# Recognizing the sheet face of a SUI1 homolog

The site on the protein translation factor SUI1 homolog from Methanopyrus kandleri posed a mixed chemical problem. Its β-strands presented valine, isoleucine and exposed glycine backbone, bordered by lysine, arginine and glutamate, so a binder had to meet nonpolar surface and charged groups side by side.

Target sequence: MQEDDICPVCGLPKELCVCEEVSKETVEKIKIYTEQVRPGKVVTIIEGLDDAGIDLQELASKLKRECACGGTAKEGKIILQGDHRNKVREFLIKKEGFSEDAIEVT

Starting 80-residue minibinder: SPDEDERYARWLAEYGGEDLLSDPQWIDPDDPVLVRAIRRVFPRRKDAKARAVLDALENNPAAPPRVKEAVAEARRRLAS

This is the structural model for those sequences.
């Protein structure tokens, strides 16, 4: 019984493991939203990727190609010209393997 | 309005840098708001972020002549 209760991530008995409390219930969602930077110019912002182990510059390059738009990665965020919220969400799920539950589009 | 120009210039200085404003897809061919921000705000800013905006615009092949002229004017005023 007790030997079968070892956490496969940290290697501690589940009685002592806090991985479930720390890693799964408090992980912030990836947020995808738009911002109007001035009248007539909107951007899509993606944030919450800092803890995902992803190269933001590489991801930004992929998203720029997918959305056929300008953009950059800066200060833990990816910024894309235009409203690409739906394409970004689909790309993260289908090509980068994120769970739908990990993404919040607003 | 002058408040909109100031907010846009601040956003450009924070996020615009070499990566975004050097991208030809970012520059609209007819962008009077950008030209006004360059002419009204950037001549009074000597910080590195503001200068990076001017550098990126100068090097952007899609930047129209009016944008490049505004950048040159802003640089002359900063040097005075």
């Amino acid at each position: 019984m007790q030997e079968d209760d070892i956490c496969p991530v940290c290697g501690l008995p589940k009685e002592l493991c806090v991985c479930e409390e720390v890693s799964k219930e408090t992980v912030e969602k990836i947020k995808i939203y738009t911002e109007q930077v001035r009248p007539g110019k909107v951007v899509t912002i993606i944030e919450g990727l800092d803890d995902a182990g992803i190269d933001l510059q590489e991801l930004a390059s992929k998203l720029k190609r997918e959305c056929a738009c300008g953009g950059t990665a800066k200060e833990g965020k990816i910024i894309l010209q235009g409203d690409h919220r739906n394409k970004v969400r689909e790309f993260l799920i289908k090509k980068e393997g994120f769970s739908e539950d990990a993404i919040e589009v607003t | 309005s002058p408040d909109e120009d100031e907010r846009y210039a601040r956003w450009l200085a924070e996020y615009g840098g070499e990566d975004l404003l050097s991208d030809p897809q970012w520059i609209d061919p007819d962008d009077p708001v950008l030209v006004r921000a360059i002419r009204r705000v950037f001549p009074r800013r000597k910080d590195a972020k503001a200068r990076a905006v001017l550098d990126a615009l100068e090097n952007n092949p899609a930047a129209p002549p009016r944008v490049k002229e505004a950048v040159a004017e802003a640089r002359r005023r900063l040097a005075s």

All structures and binding effects described here were predicted by computation, and none was measured.

In the starting design, Tyr8, Trp11 and Tyr15 of the binder's first helix covered a patch around target Val37, Val43 and Ile79. The following loop set Leu20 on target Gly71 and Trp26 against target Lys41, Val43 and Gln81, while binder Asp28 and Asp31 paired with target Arg38. Each mutant was made from, and compared with, the best design so far, called the template.

## E14R and L20S

The E14R, L20S mutant ranked worse than the starting design. Binder Glu14 had lain near the like charge of target Glu75, and binder Leu20 had covered target Gly71. The mutant could not be placed reliably. Losing nonpolar cover may have outweighed any relief of repulsion.

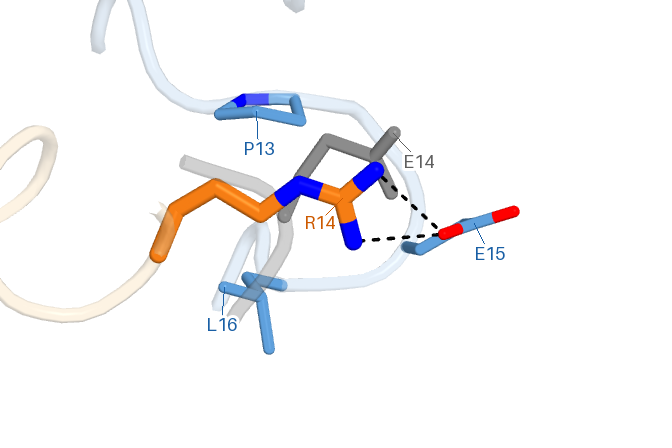
E14R near target Pro13, Glu15 and Leu16, with the old binder overlaid on the new pose (old side chain gray, new orange, target residues blue). The close-ups each come from a single predicted structure, whose polar contacts are dashed; a bond that most other predictions lack is treated as absent in the text.

## E4W, W11E, D19H and D31Q

The calculation disfavored E4W, W11E, D19H and D31Q together, and left the binding mode uncertain. Binder Glu4 had touched target Pro39, Trp11 had covered the target's nonpolar patch, Asp19 had hydrogen-bonded to target Thr72, and Asp31 had paired with target Arg38. A carboxylate facing nonpolar surface was one plausible liability.

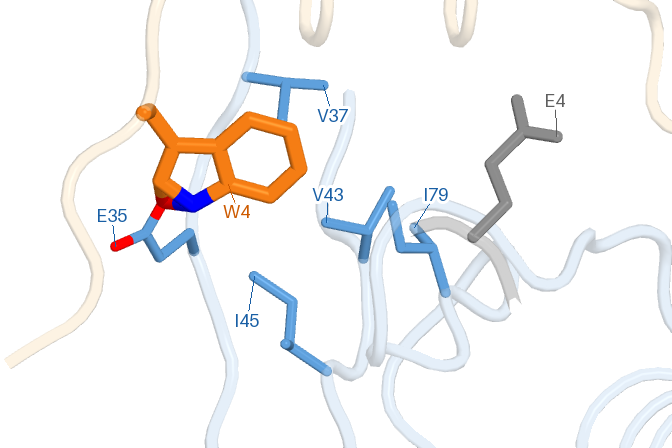
E4W in an overlay of the binders, with target Glu35, Val37, Val43, Ile45 and Ile79.

## R7D, Y15D and D28A

Combining R7D, Y15D and D28A was expected to reduce affinity. Binder Arg7 had no persistent partner, but Tyr15 had rested on target Ile79, and Asp28 had formed salt bridges with target Arg38 and Lys41. No dependable complex emerged, perhaps because packing and charge pairing were removed together.

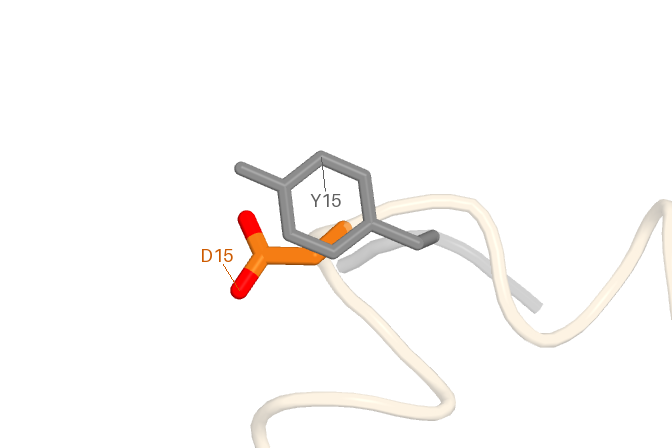
Y15D in an overlay of the binders, with no target residue near enough to draw.

## V33Y

The single substitution V33Y ranked far better and became the template. In the binder's second helix, Val33 had touched only target Arg38, whereas tyrosine also reached target Pro39. Aromatic rings stack well on both arginine and proline. This apparently outweighed the loss of binder Glu4's contact with that proline and of backbone hydrogen bonds from binder Gln25 and Trp26 to target Gln81.

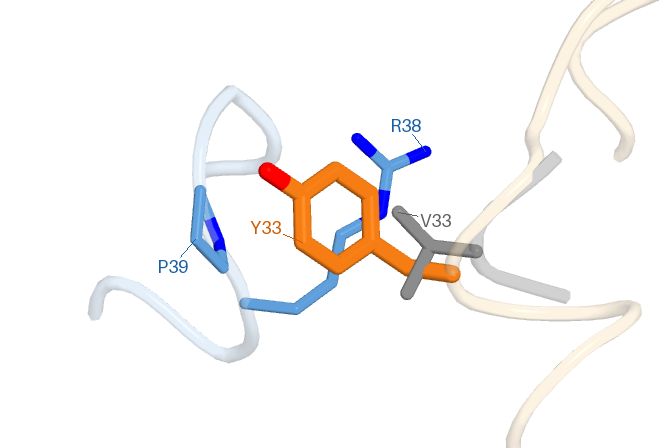
V33Y beside target Arg38 and Pro39.

## L20F and P43G

L20F with P43G was computed to be unfavorable. Binder Phe20 kept leucine's contacts with target Gly71 and Thr72 and reached target Ile79 and Gln81, with a backbone hydrogen bond to the latter. However, binder Trp11 left target Ile79, and binder Asp23 lost a salt bridge to target Lys64. Binder Gly43 made no lasting contact but may have loosened the second helix; neither substitution could be blamed alone.

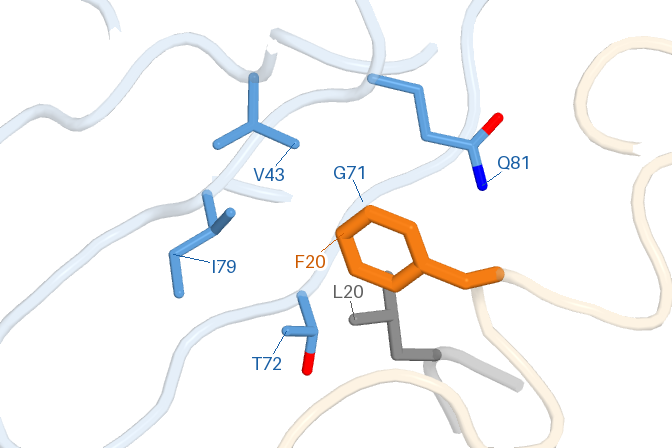
L20F among target Val43, Gly71, Thr72, Ile79 and Gln81.

## W11D and L20I

W11D and L20I together ranked far worse, and no credible pose was found. Isoleucine preserved the nonpolar character that had faced target Gly71 and Thr72. The likelier cause was replacing the indole on target Val37, Val43 and Ile79 with a short acid that is costly to desolvate.

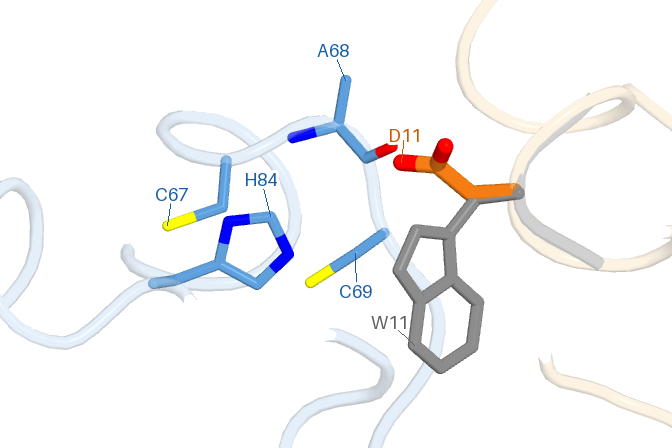
W11D, with the binders superimposed, near target Cys67, Ala68, Cys69 and His84.

## A13I, L20F, N59R and R66A

The calculation favored A13I, L20F, N59R and R66A, and all were carried forward. Only binder Phe20 touched the target consistently, adding target Val43 and Gln81 to leucine's contacts, with a backbone hydrogen bond to that glutamine. This time binder Trp11 stayed on target Ile79, and binder Trp26 gained target Val37. A flat ring plausibly suited the backbone exposed at target Gly71, although the opposite outcomes of the L20F mutants showed that the accompanying substitutions mattered.

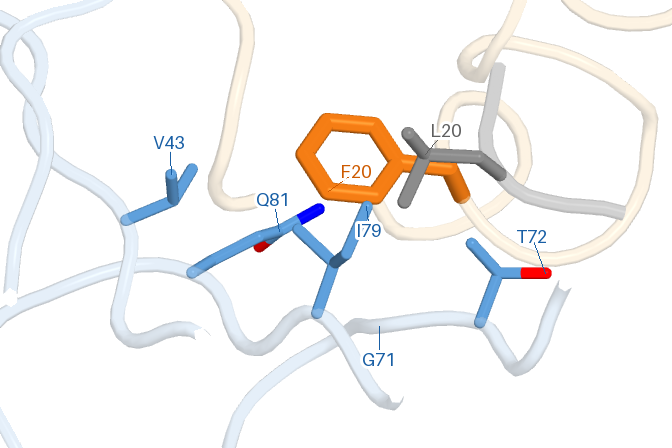
L20F with target Val43, Gly71, Thr72, Ile79 and Gln81.

## A63V

A63V left predicted affinity essentially unchanged and was not retained. Neither side chain at this binder loop position engaged the target. Elsewhere, binder Trp26 gained contact with target Val42, while binder Asp19 lost its packing against target Thr72.

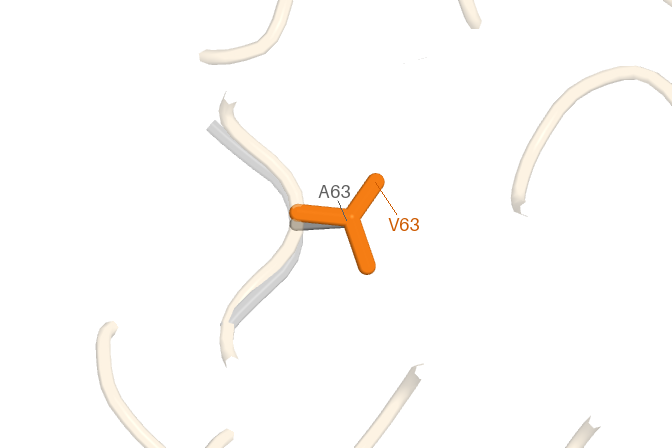
A63V, with no target residue within drawing range.

## W11V and W26S

W11V paired with W26S was expected to reduce affinity sharply. Both binder tryptophans had covered target Val37 and Val43, and Trp26 had also lain against target Lys41 and Gln81. The smaller replacements probably could not fill that space, and the mutant had no well-defined placement.

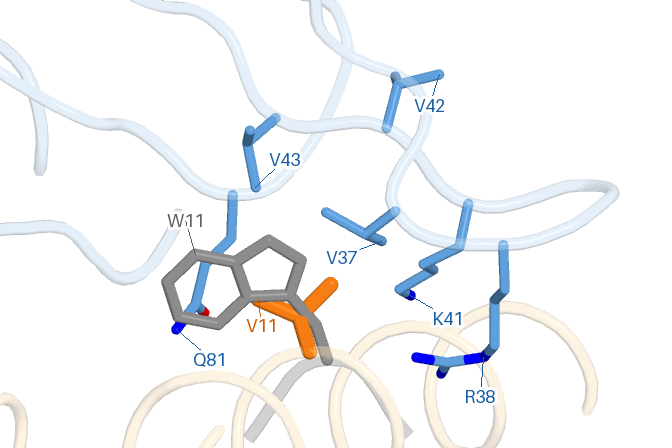
W11V, with the binders overlaid, near target Val37, Arg38, Lys41, Val43 and Gln81.

## Y8T, W11F and W26S

The mutant carrying Y8T, W11F and W26S was strongly disfavored by the calculation. It lost the binder's Tyr8 ring from target Val37 and Arg38, along with both indoles, and its bound geometry was unresolved. Keeping an aromatic residue at binder position 11 was evidently not enough in this combination.

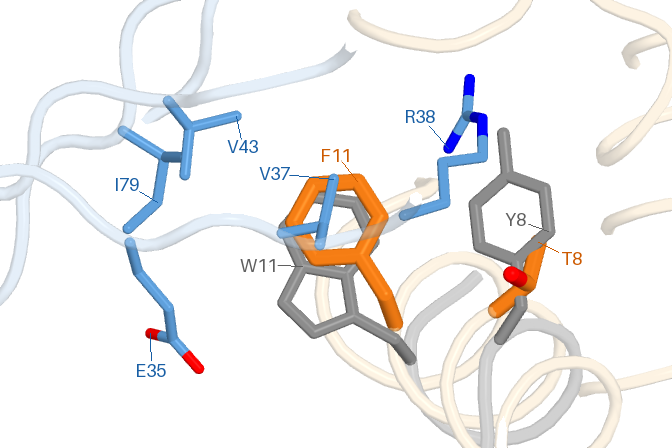
W11F and Y8T with target Glu35, Val37, Arg38, Val43 and Ile79.

## Y8W, W11F and Q25F

Y8W, W11F and Q25F ranked far worse as a group. Binder Trp8 kept tyrosine's partners, and Phe25 engaged target Lys41 and Gln81, which glutamine had only grazed. However, binder Phe11 fell short of target Ile79, and binder Phe20 left target Val43 and Gly71. New peripheral contacts, including those to target Lys77, seemingly could not repay thinner central packing.

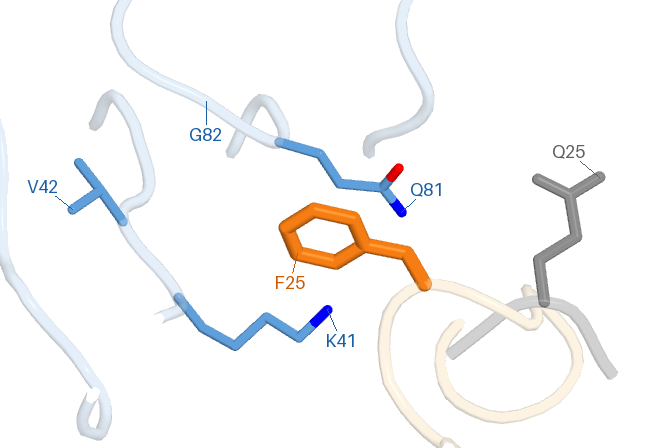
Q25F in an overlay of the binders, beside target Lys41, Val42, Gln81 and Gly82.

## I38L, K46R and K68R

Together, I38L, K46R and K68R were expected to enhance affinity, and they entered the template. These conservative substitutions lay in the binder's second helix, a loop and the fourth helix, respectively. None engaged the target steadily before or after, so the contacts did not explain the gain.

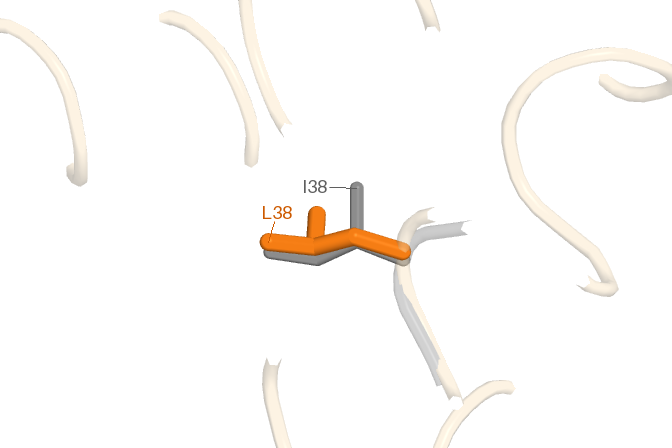
I38L, with no target residue close enough to show.

## E14K, F20T, Q25P and K49R

The combination of E14K, F20T, Q25P and K49R was computed to be highly unfavorable. Binder Thr20 held none of phenylalanine's contacts, Pro25 merely brushed the target, and the pose shifted, with binder Trp11 leaving target Ile79. Binder Lys14 touched target Glu75 and Arg49 preserved a salt bridge to it, but they approached the like charges of target Lys77 and Lys74, respectively. Loss of the ring may have unseated the loop.

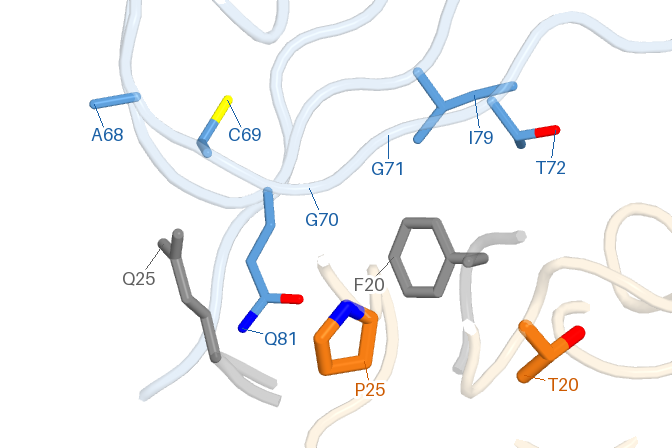
F20T and Q25P near target Gly70, Gly71, Thr72, Ile79 and Gln81.

## D19H, Q25F and W26D

With D19H, Q25F and W26D, the design ranked far worse and lacked a trustworthy pose. Binder Gln25 had been marginal, but Asp19 had paired with target Lys64, and Trp26 had covered target Val37 and Val43. Although target Lys41 was nearby, aspartate was presumably a poor replacement for that broad indole.

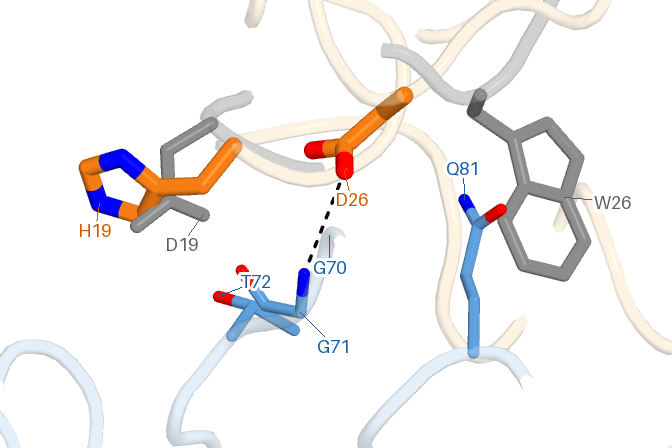
W26D and D19H, with the binders superimposed, near target Gly70, Gly71, Thr72 and Gln81.

## E14K and Y33W

E14K with Y33W was computed to be favorable and became the template. Binder Lys14 turned a like-charge approach to target Glu75 into a salt bridge, and binder Glu18 gained one with target Lys74. Binder Trp33 kept tyrosine's contacts with target Arg38 and Pro39, using a larger ring. Charge complementarity, broader stacking or both could have contributed.

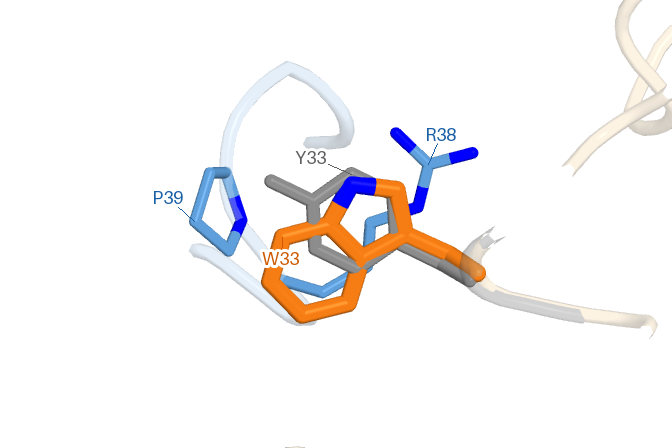
Y33W against target Arg38 and Pro39.

## E6D, K14D, Q25D and W33L

The calculation heavily disfavored E6D, K14D, Q25D and W33L, and gave no reliable complex. Binder positions 6 and 25 had made little or no contact. More probably, the damage came from returning an acid to the position facing target Glu75, removing the ring from target Arg38 and Pro39, or both.

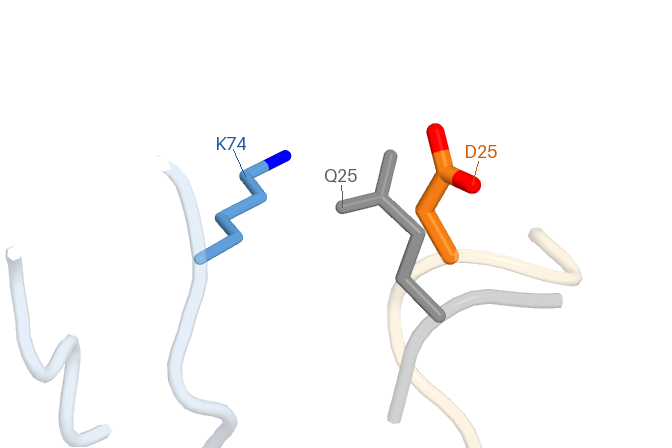
Q25D in an overlay of the binders, with target Lys74.

## W11K, Y15V, D28Y and D31E

W11K, Y15V, D28Y and D31E were jointly expected to reduce affinity greatly. They removed the binder's rings from target Ile79 and altered the acids that had paired with target Arg38 and Lys41. With the mutant's position in doubt, nonpolar and electrostatic losses could not be separated.

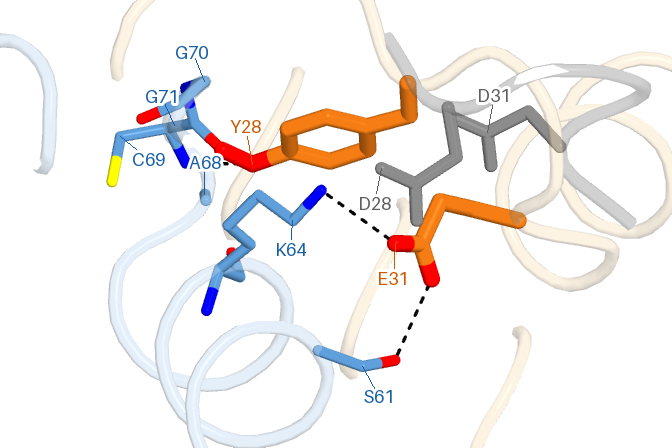
D28Y and D31E, with the binders overlaid, near target Ser61, Lys64, Ala68 and Gly70.

## Y15W, D23H and D28N

The Y15W, D23H, D28N mutant ranked far worse. Binder Trp15 extended from target Ile79 to Thr72, Lys74 and Lys77, and binder His23 added a hydrogen bond to target Gln81. Yet binder Asn28 offered only a hydrogen bond to target Lys41 in place of aspartate's salt bridges, and binder Glu18 and Asp19 lost theirs to target Lys74 and Lys64. Added packing apparently did not compensate for the lost ion pairs.

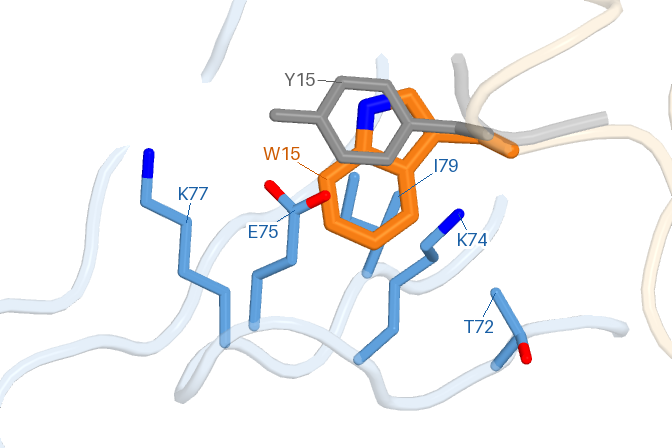
Y15W among target Thr72, Lys74, Glu75, Lys77 and Ile79.

## The resulting design and the site's preferences

The best design was the template established by E14K and Y33W, which ranked far better than the start and had a confidently predicted interface. Relative to the start, it carried A13I, E14K, L20F, V33W, I38L, K46R, N59R, R66A and K68R.

Final sequence: SPDEDERYARWLIKYGGEDFLSDPQWIDPDDPWLVRALRRVFPRRRDAKARAVLDALERNPAAPPAVREAVAEARRRLAS

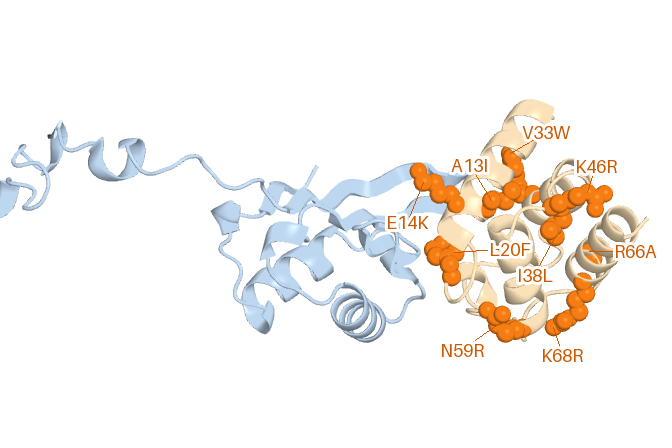
The final complex, with the target pale blue, the binder pale orange and side chains differing from the start as orange spheres.

The predictions favored an aromatic center: binder Tyr8, Trp11, Tyr15 and Trp26 over the patch of target Val37, Val43 and Ile79, with binder Phe20, in a suitable background, over target Gly71. The clearest single lesson was a ring at binder position 33 against target Arg38 and Pro39, since tyrosine there gave a large predicted gain by itself.

Around this center, the predictions favored complementary charges. Binder Asp28 and Asp31 met target Arg38, with Asp28 also reaching target Lys41; binder Glu18 and Asp19 met target Lys74 and Lys64; and binder Lys14 and Lys49 met target Glu75. Every mutant that replaced binder Trp11 or Trp26, put a small polar residue at position 20 or neutralized Asp28 ranked worse, although always alongside other substitutions. The calculations thus argued against shrinking or charging the central aromatics, and against trading salt bridges at the rim for extra bulk.